A minibinder against a nuclease A inhibitor family protein

The target was a nuclease A inhibitor family protein from Xanthocytophaga.

Target sequence: MNTGENSENSLKQVLLQAAEDLYYPSESDEPFAYFEWDFNGTKPLNEIDVKRFAQQTRQTPVEIQSVDDFFKRVTEVKEWYHEEEIKLVDKFKILKEKIISNLSNVQVYKLGRKEIEAYIVGKTPTGKWAGLSTKLTET

Starting binder sequence: SEEAAEALARRKMEYLKRKFEEQYPLLKKYGYDEEAGVLERGYEKFLEQARKDTMSKRFKDLGDDLYDVVKENDRVIAEAEAQ

Backbone model:
């Protein structure tokens, strides 16, 4: 029985499927969550807007990182890896490709210190800002 | 599982130990004293952290940083041997 859902559900499902059972490594290994910000994406996204949607103050530190850099270490096969680690690398490669192929102008906004909220945000085909978020613990 | 994470950490430590033992004398032989120093200090920091906690982010980061050094040294040594 097919109960079809439409374009925003499709984007959310594609990204969450690719992120299923993946945890971004840090001091705390956290899963990914989908987000979509409720504003027209016709204007460029800036740090103030990101902080507002993330419910952070203007004083919250921000770091902007390319999607390539954010995924660099999780998409590298290391010489001591066995099958299980290589499969995990492949899943992260697929996740990165799904992000890049479904969103444009993708950047990673890292908000805070020690307890960091990371937003992988890009522009949807319909002109909204959306993507995946996770939490990092960095000390 | 803890057993799987411990095995992964052990494999990382064994690999980096082997690369250190291989690269350090070659770097000294070919006159790359600065690279040998970077490798030795990086390995010493990694071992010190491994004795404290192999599950921490610091252990993971130091190991990854050292692996980047090891990969560059493989390239440098290969170039030296080709000459």
């Amino acid at each position: 029985m097919n109960t079809g859902e439409n374009s925003e559900n499709s984007l959310k499902q594609v990204l969450l499927q690719a992120a299923e059972d993946l945890y971004y490594p840090s001091e705390s290994d956290e899963p990914f969550a989908y987000f979509e910000w409720d504003f027209n994406g016709t204007k460029p996204l800036n740090e103030i807007d990101v902080k507002r949607f993330a419910q952070q103050t203007r004083q919250t530190p921000v770091e902007i990182q390319s999607v390539d850099d954010f995924f660099k270490r999780v998409t590298e096969v290391k010489e001591w890896y066995h099958e299980e680690e290589i499969k995990l690398v492949d899943k992260f490669k697929i996740l990165k490709e799904k992000i890049i192929s479904n969103l444009s102008n993708v950047q990673v906004y890292k908000l805070g210190r020690k307890e960091i909220e990371a937003y992988i945000v890009g522009k949807t085909p319909t002109g909204k800002w959306a993507g995946l978020s996770t939490k990092l613990t960095e000390t | 599982s803890e057993e799987a994470a411990e095995a992964l950490a052990r494999r990382k430590m064994e690999y980096l130990k082997r690369k250190f033992e291989e690269q350090y004398p070659l770097l000294k032989k070919y006159g790359y004293d600065e690279e040998a120093g970077v490798l030795e200090r990086g390995y010493e920091k990694f071992l010190e952290q491994a004795r404290k906690d192999t599950m921490s982010k610091r252990f993971k980061d130091l190991g990854d940083d050292l692996y980047d050094v090891v990969k560059e040294n493989d390239r440098v040594i290969a170039e030296a041997e080709a000459q």

Every structure and outcome described here came from computation, not from experiment.

1. Lys57Tyr + Tyr67Asp, both in the binder's third helix, ranked higher than the starting design and became the running best. Lys57 had made a backbone hydrogen bond to target Glu27, whereas Tyr57 lay along the target loop of Pro25, Ser26 and Glu27. Asp67 gave up the tyrosine's hydrogen bond to the backbone of target Glu79, stayed against Trp80, and took over from binder Asp64 as the salt-bridge partner of target Lys78. Either the ring's broad contact or the new charge pairing could have accounted for the gain.

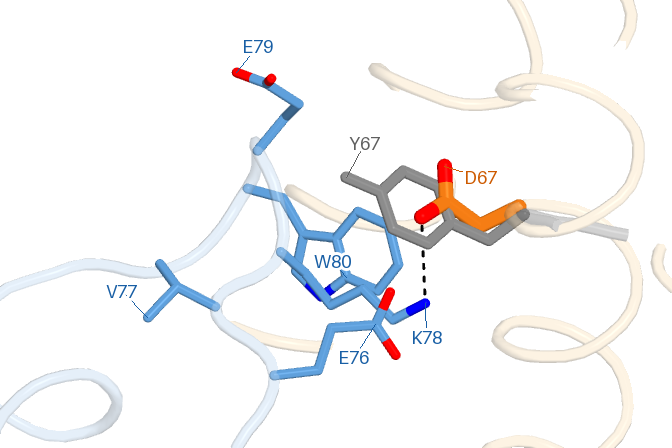
Tyr67Asp beside target residues Glu76 to Trp80, with the old side chain in gray, the new one in orange and the target's residues in blue. Only one of the repeated predictions is pictured each time, with dashes for its possible hydrogen bonds; the text counts only contacts that most of the models share.

2. Lys12Arg + Lys71Phe was predicted to weaken binding greatly and was dropped. In the binder's first helix, Arg12 rested on target Trp80 as the lysine had, but also brought its positive charge close to target Lys78. In the third helix, Phe71 lost the lysine's salt bridge to target Glu76 and found no lasting contact in exchange. Binder Asp67 also came away from Trp80. Added repulsion and a lost charge pair were both plausible causes.

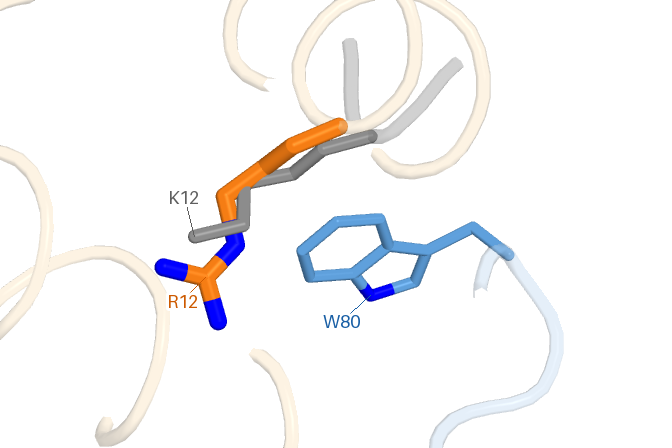
Lys12Arg next to target Trp80.

3. Lys12Thr + Tyr15Phe was predicted to stabilize the complex, and both first-helix swaps were carried forward. Thr12 kept the contact with target Trp80 and added a hydrogen bond to it, while Phe15 lay against target Glu79 and Trp80 much as the tyrosine had. Elsewhere, binder Arg11 gained contact with Trp80, binder Lys60 met target Pro25, and binder Asp64 recovered its salt bridge to target Lys78. A short side chain with a hydroxyl may have suited the tryptophan better than a long, charged one, although neither swap was tested alone.

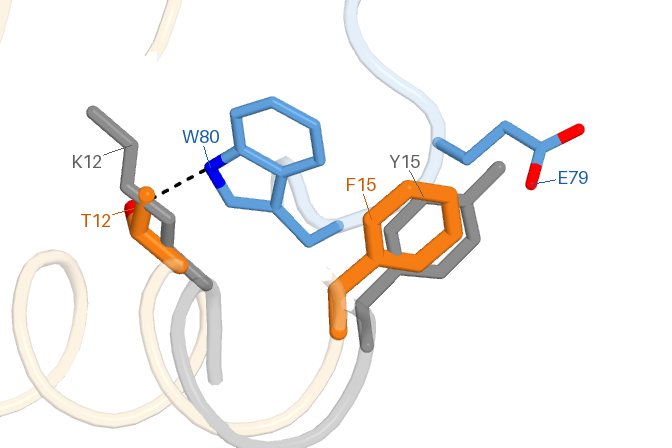
Lys12Thr and Tyr15Phe with target Glu79 and Trp80.

4. With Asp61Lys + Val69Ile, both in the third helix, the variant ranked higher and became the running best. Asp61 had formed a salt bridge with target Arg73, which Lys61 only grazed. Binder position 69 had no persistent contact with the target as either valine or isoleucine. The contacts did not explain this gain, since losing a salt bridge would ordinarily count against a design.

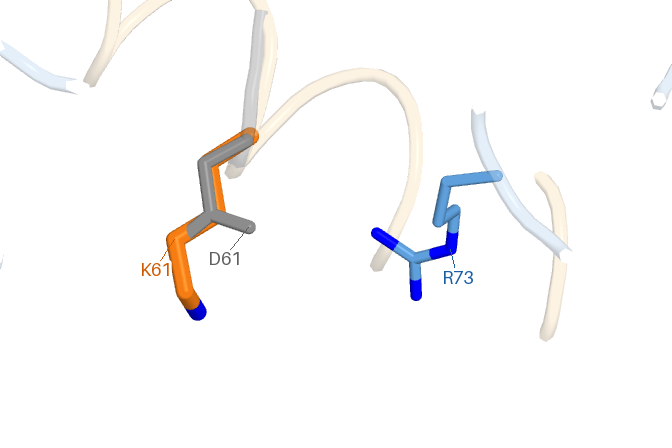
Asp61Lys near target Arg73.

5. Arg11Asp + Asp64Asn ranked far lower than the running best and was discarded. In the first helix, Arg11 had hydrogen-bonded to the backbone of target Trp80, lain against Trp80 and His82, and paired with Glu85. In the third, Asp64 had touched target Arg73 and Lys78. The variant could not be placed reliably on the target, so its new contacts were unknown. Aspartate has neither arginine's reach nor its positive charge, which made position 11 a reasonable suspect.

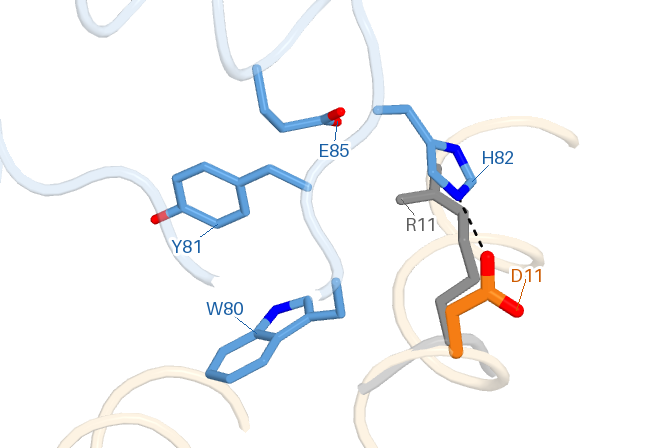
Arg11Asp with target Trp80, Tyr81, His82 and Glu85.

6. Arg11Glu + Asp67Pro was predicted to destabilize the complex severely, and the running best stood. No dependable bound arrangement emerged. Glutamate put a negative charge where binder Arg11 had paired with target Glu85, and proline removed the carboxylate with which binder Asp67 had engaged target Lys78. Proline also lacks the backbone amide hydrogen that a helix relies on, so distortion of the third helix may have contributed.

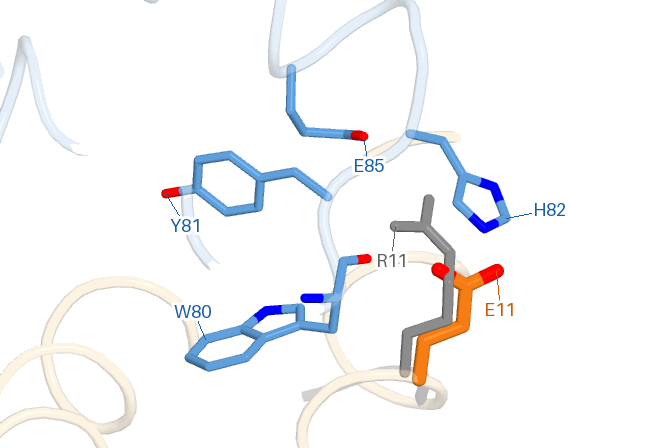
Arg11Glu, overlaid on the earlier design's pose, with target Trp80, Tyr81, His82 and Glu85.

7. For Asp64Glu + Asp65Tyr, neighbours in the third helix, the prediction was much weaker binding, and neither swap was kept. Asp64 had sat against target Arg73 and Lys78, and Asp65 had made a salt bridge with Arg73. The variant's position on the target was too uncertain to read contacts from. Glutamate preserved the charge at 64, whereas tyrosine replaced the charge at 65 with a bulky ring, making it chemically the more drastic change.

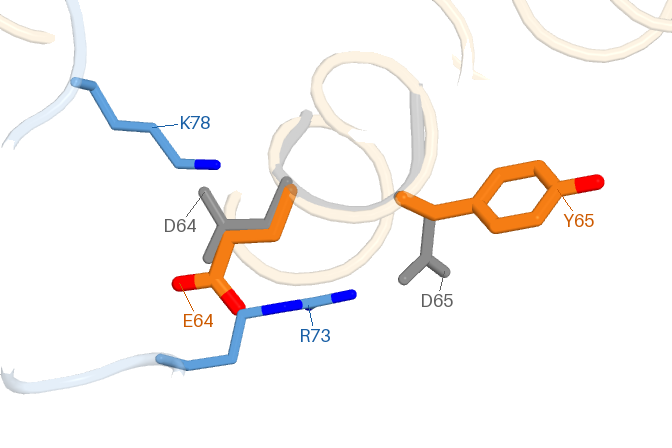
Asp64Glu and Asp65Tyr, superimposed on the earlier design's pose, with target Arg73 and Lys78.

8. Phe15Tyr + Tyr57Leu ranked far lower and was set aside. The restored Tyr15 still lay against target Glu79 and Trp80, and it added a hydrogen bond to Glu79. Leu57 touched target Pro25 and Ser26 but no longer reached Glu27, and binder Asp64 now sat near the like charge of target Glu76. Reduced coverage of the loop may have mattered, as may the reversal of the earlier swap at 15. An extra hydrogen bond was evidently no guarantee of a better rank.

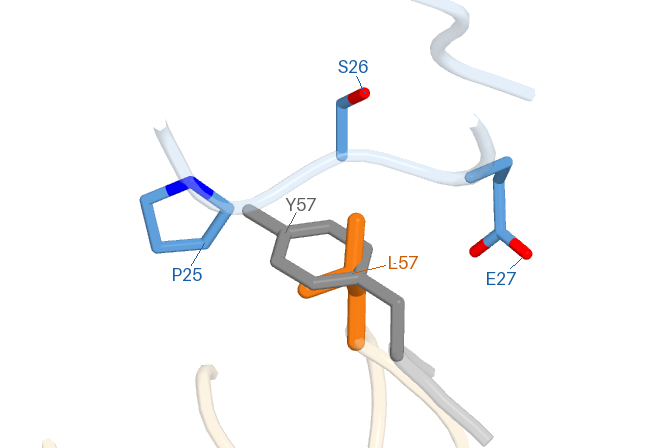
Tyr57Leu against target Pro25, Ser26 and Glu27.

9. Leu8Ile + Asp65Tyr was predicted to destabilize the complex greatly, leaving the running best unchanged. Leu8, in the first helix, had nestled against target Tyr81 and Glu85, but the variant gave no trustworthy placement for comparison. Isoleucine branches closer to the backbone and might have fitted that spot less well. Asp65Tyr had also appeared in variant 7, so the loss of its charge pairing with target Arg73 offered a common explanation.

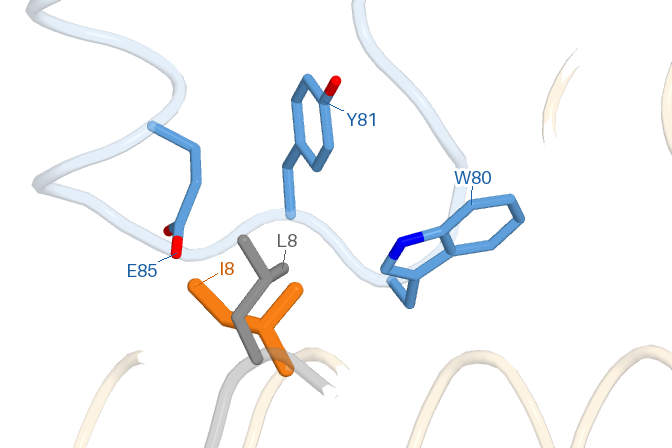
Leu8Ile with target Trp80, Tyr81 and Glu85.

10. The variant carrying Phe15Leu + Lys61Thr ranked much lower and was not retained. Phe15 had covered target Glu79 and Trp80, while Lys61 had only brushed target Arg73. How the new side chains sat could not be established. Losing an aromatic face beside the tryptophan was one possible cause; another was placing threonine, a relatively poor helix former, at this point in the third helix.

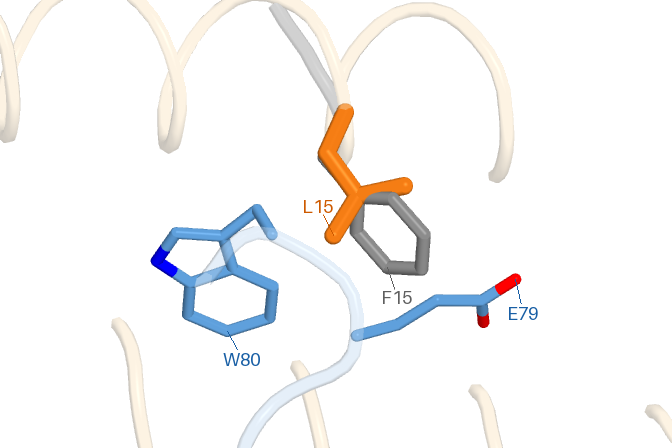
Phe15Leu, laid over the earlier design's pose, with target Glu79 and Trp80.

11. Asp64Tyr + Lys71Trp was predicted to weaken binding and was dropped. Tyr64 kept the contacts with target Arg73 and Lys78, reached Trp80 and hydrogen-bonded to Tyr81. Lys71 had by now been sitting near the like charge of target Lys78, and Trp71 made no lasting contact at all. Binder Asp67 also stopped packing against Lys78. The richer contacts at 64 did not account for the decline, which may have reflected the loss of an acid near basic target residues or the unpartnered ring at 71.

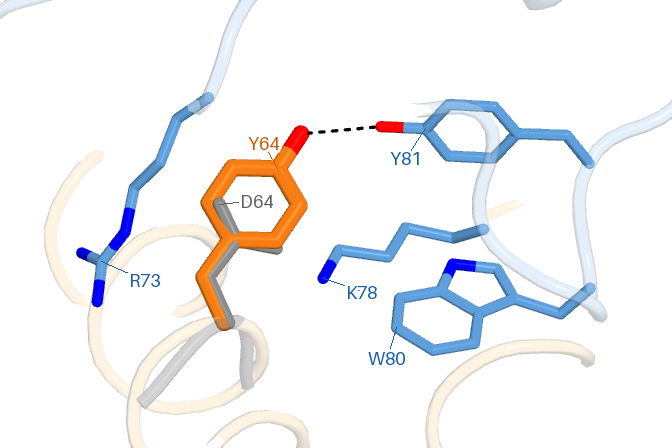
Asp64Tyr among target Arg73, Lys78, Trp80 and Tyr81.

12. Leu8Asn + Asp68Gln ranked far below the running best, which stayed in place. Asn8 hydrogen-bonded to target Trp80 and still touched Glu85, but lost the leucine's contact with Tyr81. In the third helix, Gln68 escaped the aspartate's closeness to target Glu76 but forfeited its salt bridge to Arg73, and binder Asp65 lost its bridge to that arginine too. New contacts from binder Ala4 to target Glu84 and from binder Tyr57 to target Arg73 apparently could not replace the missing charge pairing and nonpolar packing.

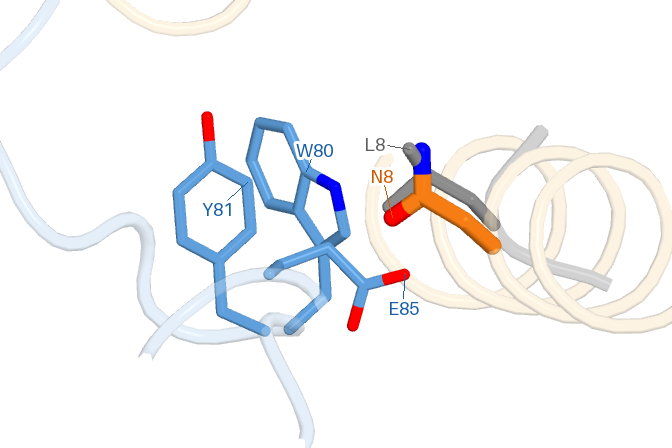
Leu8Asn beside target Trp80, Tyr81 and Glu85.

13. Ser1Lys + Asp64Glu left predicted binding essentially unchanged and was not adopted. Position 1, in the loop at the binder's amino terminus, made no steady contact before or after. Glu64 gave up the aspartate's contact with target Lys78 but formed a salt bridge with Arg73, perhaps an even trade. This tolerance of glutamate suggested that Asp65Tyr had been the more damaging swap in variant 7.

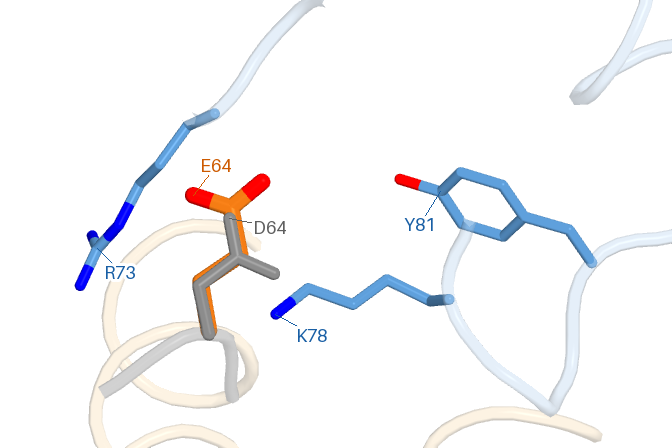
Asp64Glu with target Arg73, Lys78 and Tyr81.

14. Arg11Glu + Asp68Lys, a pair of charge reversals, was predicted to weaken binding sharply and was rejected. The binder had no well-defined position on the target, so only the old contacts offered a guide. Glu11 would have faced target Glu85, and Lys68 target Arg73, turning attraction into likely repulsion at each site. Every variant that made position 11 acidic had fared very poorly, though always alongside another swap.

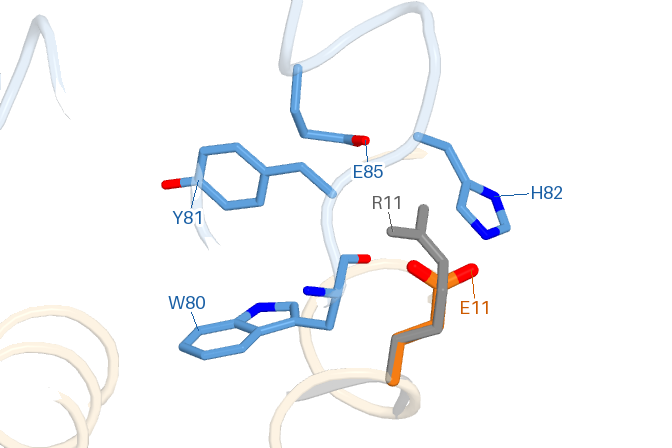
Arg11Glu, placed on the earlier design's pose, near target Trp80, Tyr81, His82 and Glu85.

15. With Leu8Glu + Thr12Val, the design ranked lower, and both swaps were left behind. Glu8 touched and hydrogen-bonded to target Trp80, but lost Tyr81 and brought a negative charge close to Glu85. Val12, similar to threonine in shape but lacking the hydroxyl, stayed against Trp80 without the hydrogen bond. Binder Arg11 lost packing against Trp80, as did binder Asp67 against target Lys78. Repulsion at 8 and the missing hydroxyl at 12 could each have contributed.

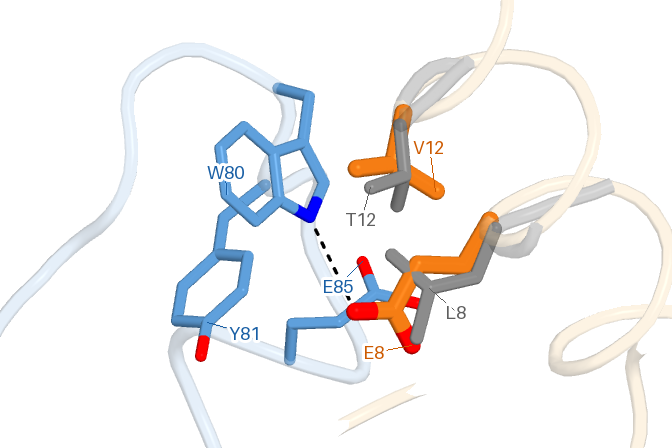
Leu8Glu and Thr12Val with target Trp80, Tyr81 and Glu85.

16. Leu8Ile + Tyr57Asn was predicted to destabilize the complex substantially and was not carried forward. The modelled arrangement was too uncertain to show what replaced the contacts of Leu8 with target Tyr81 and Glu85, or of Tyr57 with target Pro25 to Glu27. A small, polar asparagine probably could not cover that loop as a ring did, in keeping with variant 8. However, Leu8Ile had also accompanied a large drop in variant 9, so the blame could not be assigned.

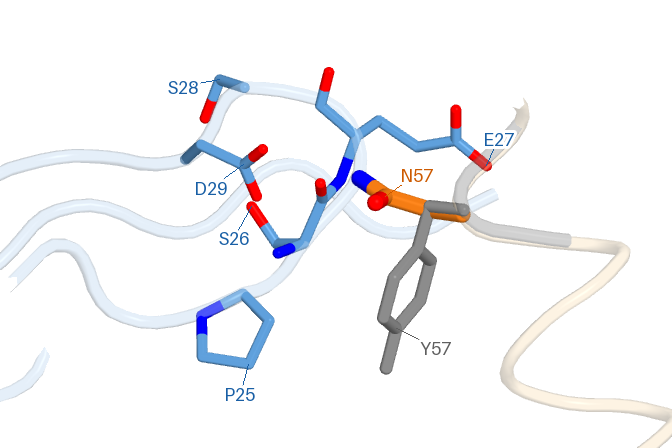
Tyr57Asn, overlaid on the earlier design's pose, along target residues Pro25 to Asp29.

17. Lys60Val + Asp67Trp, both in the third helix, ranked about level with the running best and did not replace it. Lys60 had only skimmed target Tyr81, and Val60 had no stable contact. Trp67 gave up the salt bridge to target Lys78, but spread across Lys78, Glu79 and Trp80 and hydrogen-bonded to Glu76. Binder Lys71 also no longer sat close to Lys78. Broader packing and less repulsion may have offset the lost charge pair.

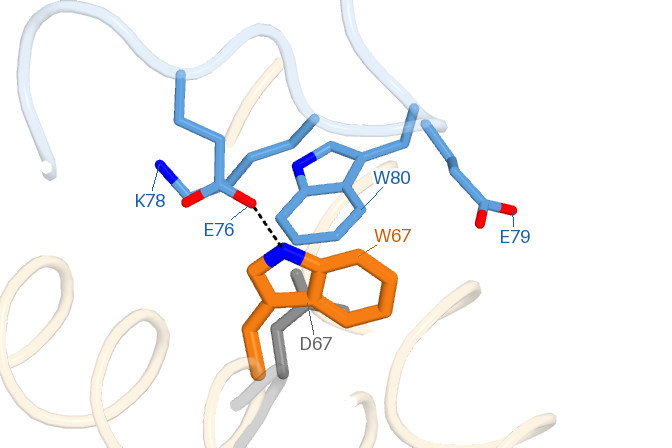
Asp67Trp with target Glu76, Lys78, Glu79 and Trp80.

The best design overall was variant 4, which carried Lys12Thr + Tyr15Phe + Lys57Tyr + Asp61Lys + Tyr67Asp + Val69Ile. It ranked far higher than the starting design, and its interface was predicted with confidence.

Final binder sequence: SEEAAEALARRTMEFLKRKFEEQYPLLKKYGYDEEAGVLERGYEKFLEQARKDTMSYRFKKLGDDLDDIVKENDRVIAEAEAQ

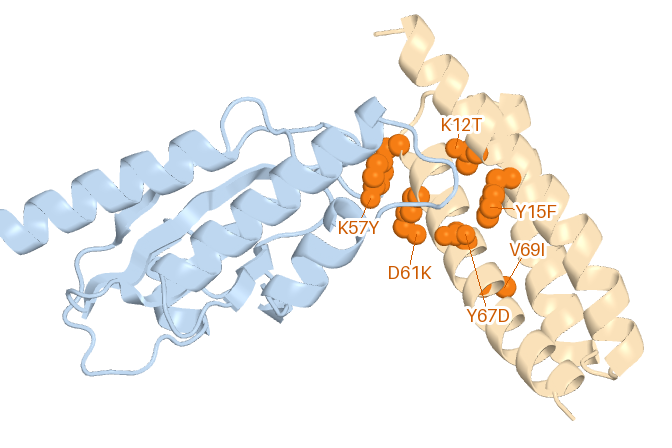
The whole final complex, with the target in pale blue, the binder in pale orange and the side chains that differ from the start as orange spheres.

Because swaps always came in pairs, what this target wanted at any one position remained an inference. In the binder's first helix, the predictions favored side chains fitted around the target's Trp80 loop and nearby Glu85. These were leucine at 8 against Tyr81, arginine at 11 to reach both the Trp80 backbone and Glu85, a small hydrogen-bonding threonine at 12, and phenylalanine at 15 against Glu79 and Trp80.

In the third helix, they favored tyrosine at 57 along target Pro25 to Glu27, and acids at 64, 65 and 68 facing the basic patch formed by target Arg73 and Lys78. Position 64 appeared to accept either aspartate or glutamate. Position 67 did about equally well with an aspartate paired to Lys78 or, alongside Val60, a tryptophan lying across the loop. Binder Lys61 and Ile69 were favored together without an evident role at the interface.

The predictions argued against an acid at binder position 11, removing the acids at 64, 65 or 68, giving up the rings at 15 or 57, replacing Leu8, putting a large aromatic at 71, and introducing proline into the third helix. New hydrogen bonds did not rescue variants that ranked lower after losing packing or charge pairing, so each added contact was best judged against what had been given up for it.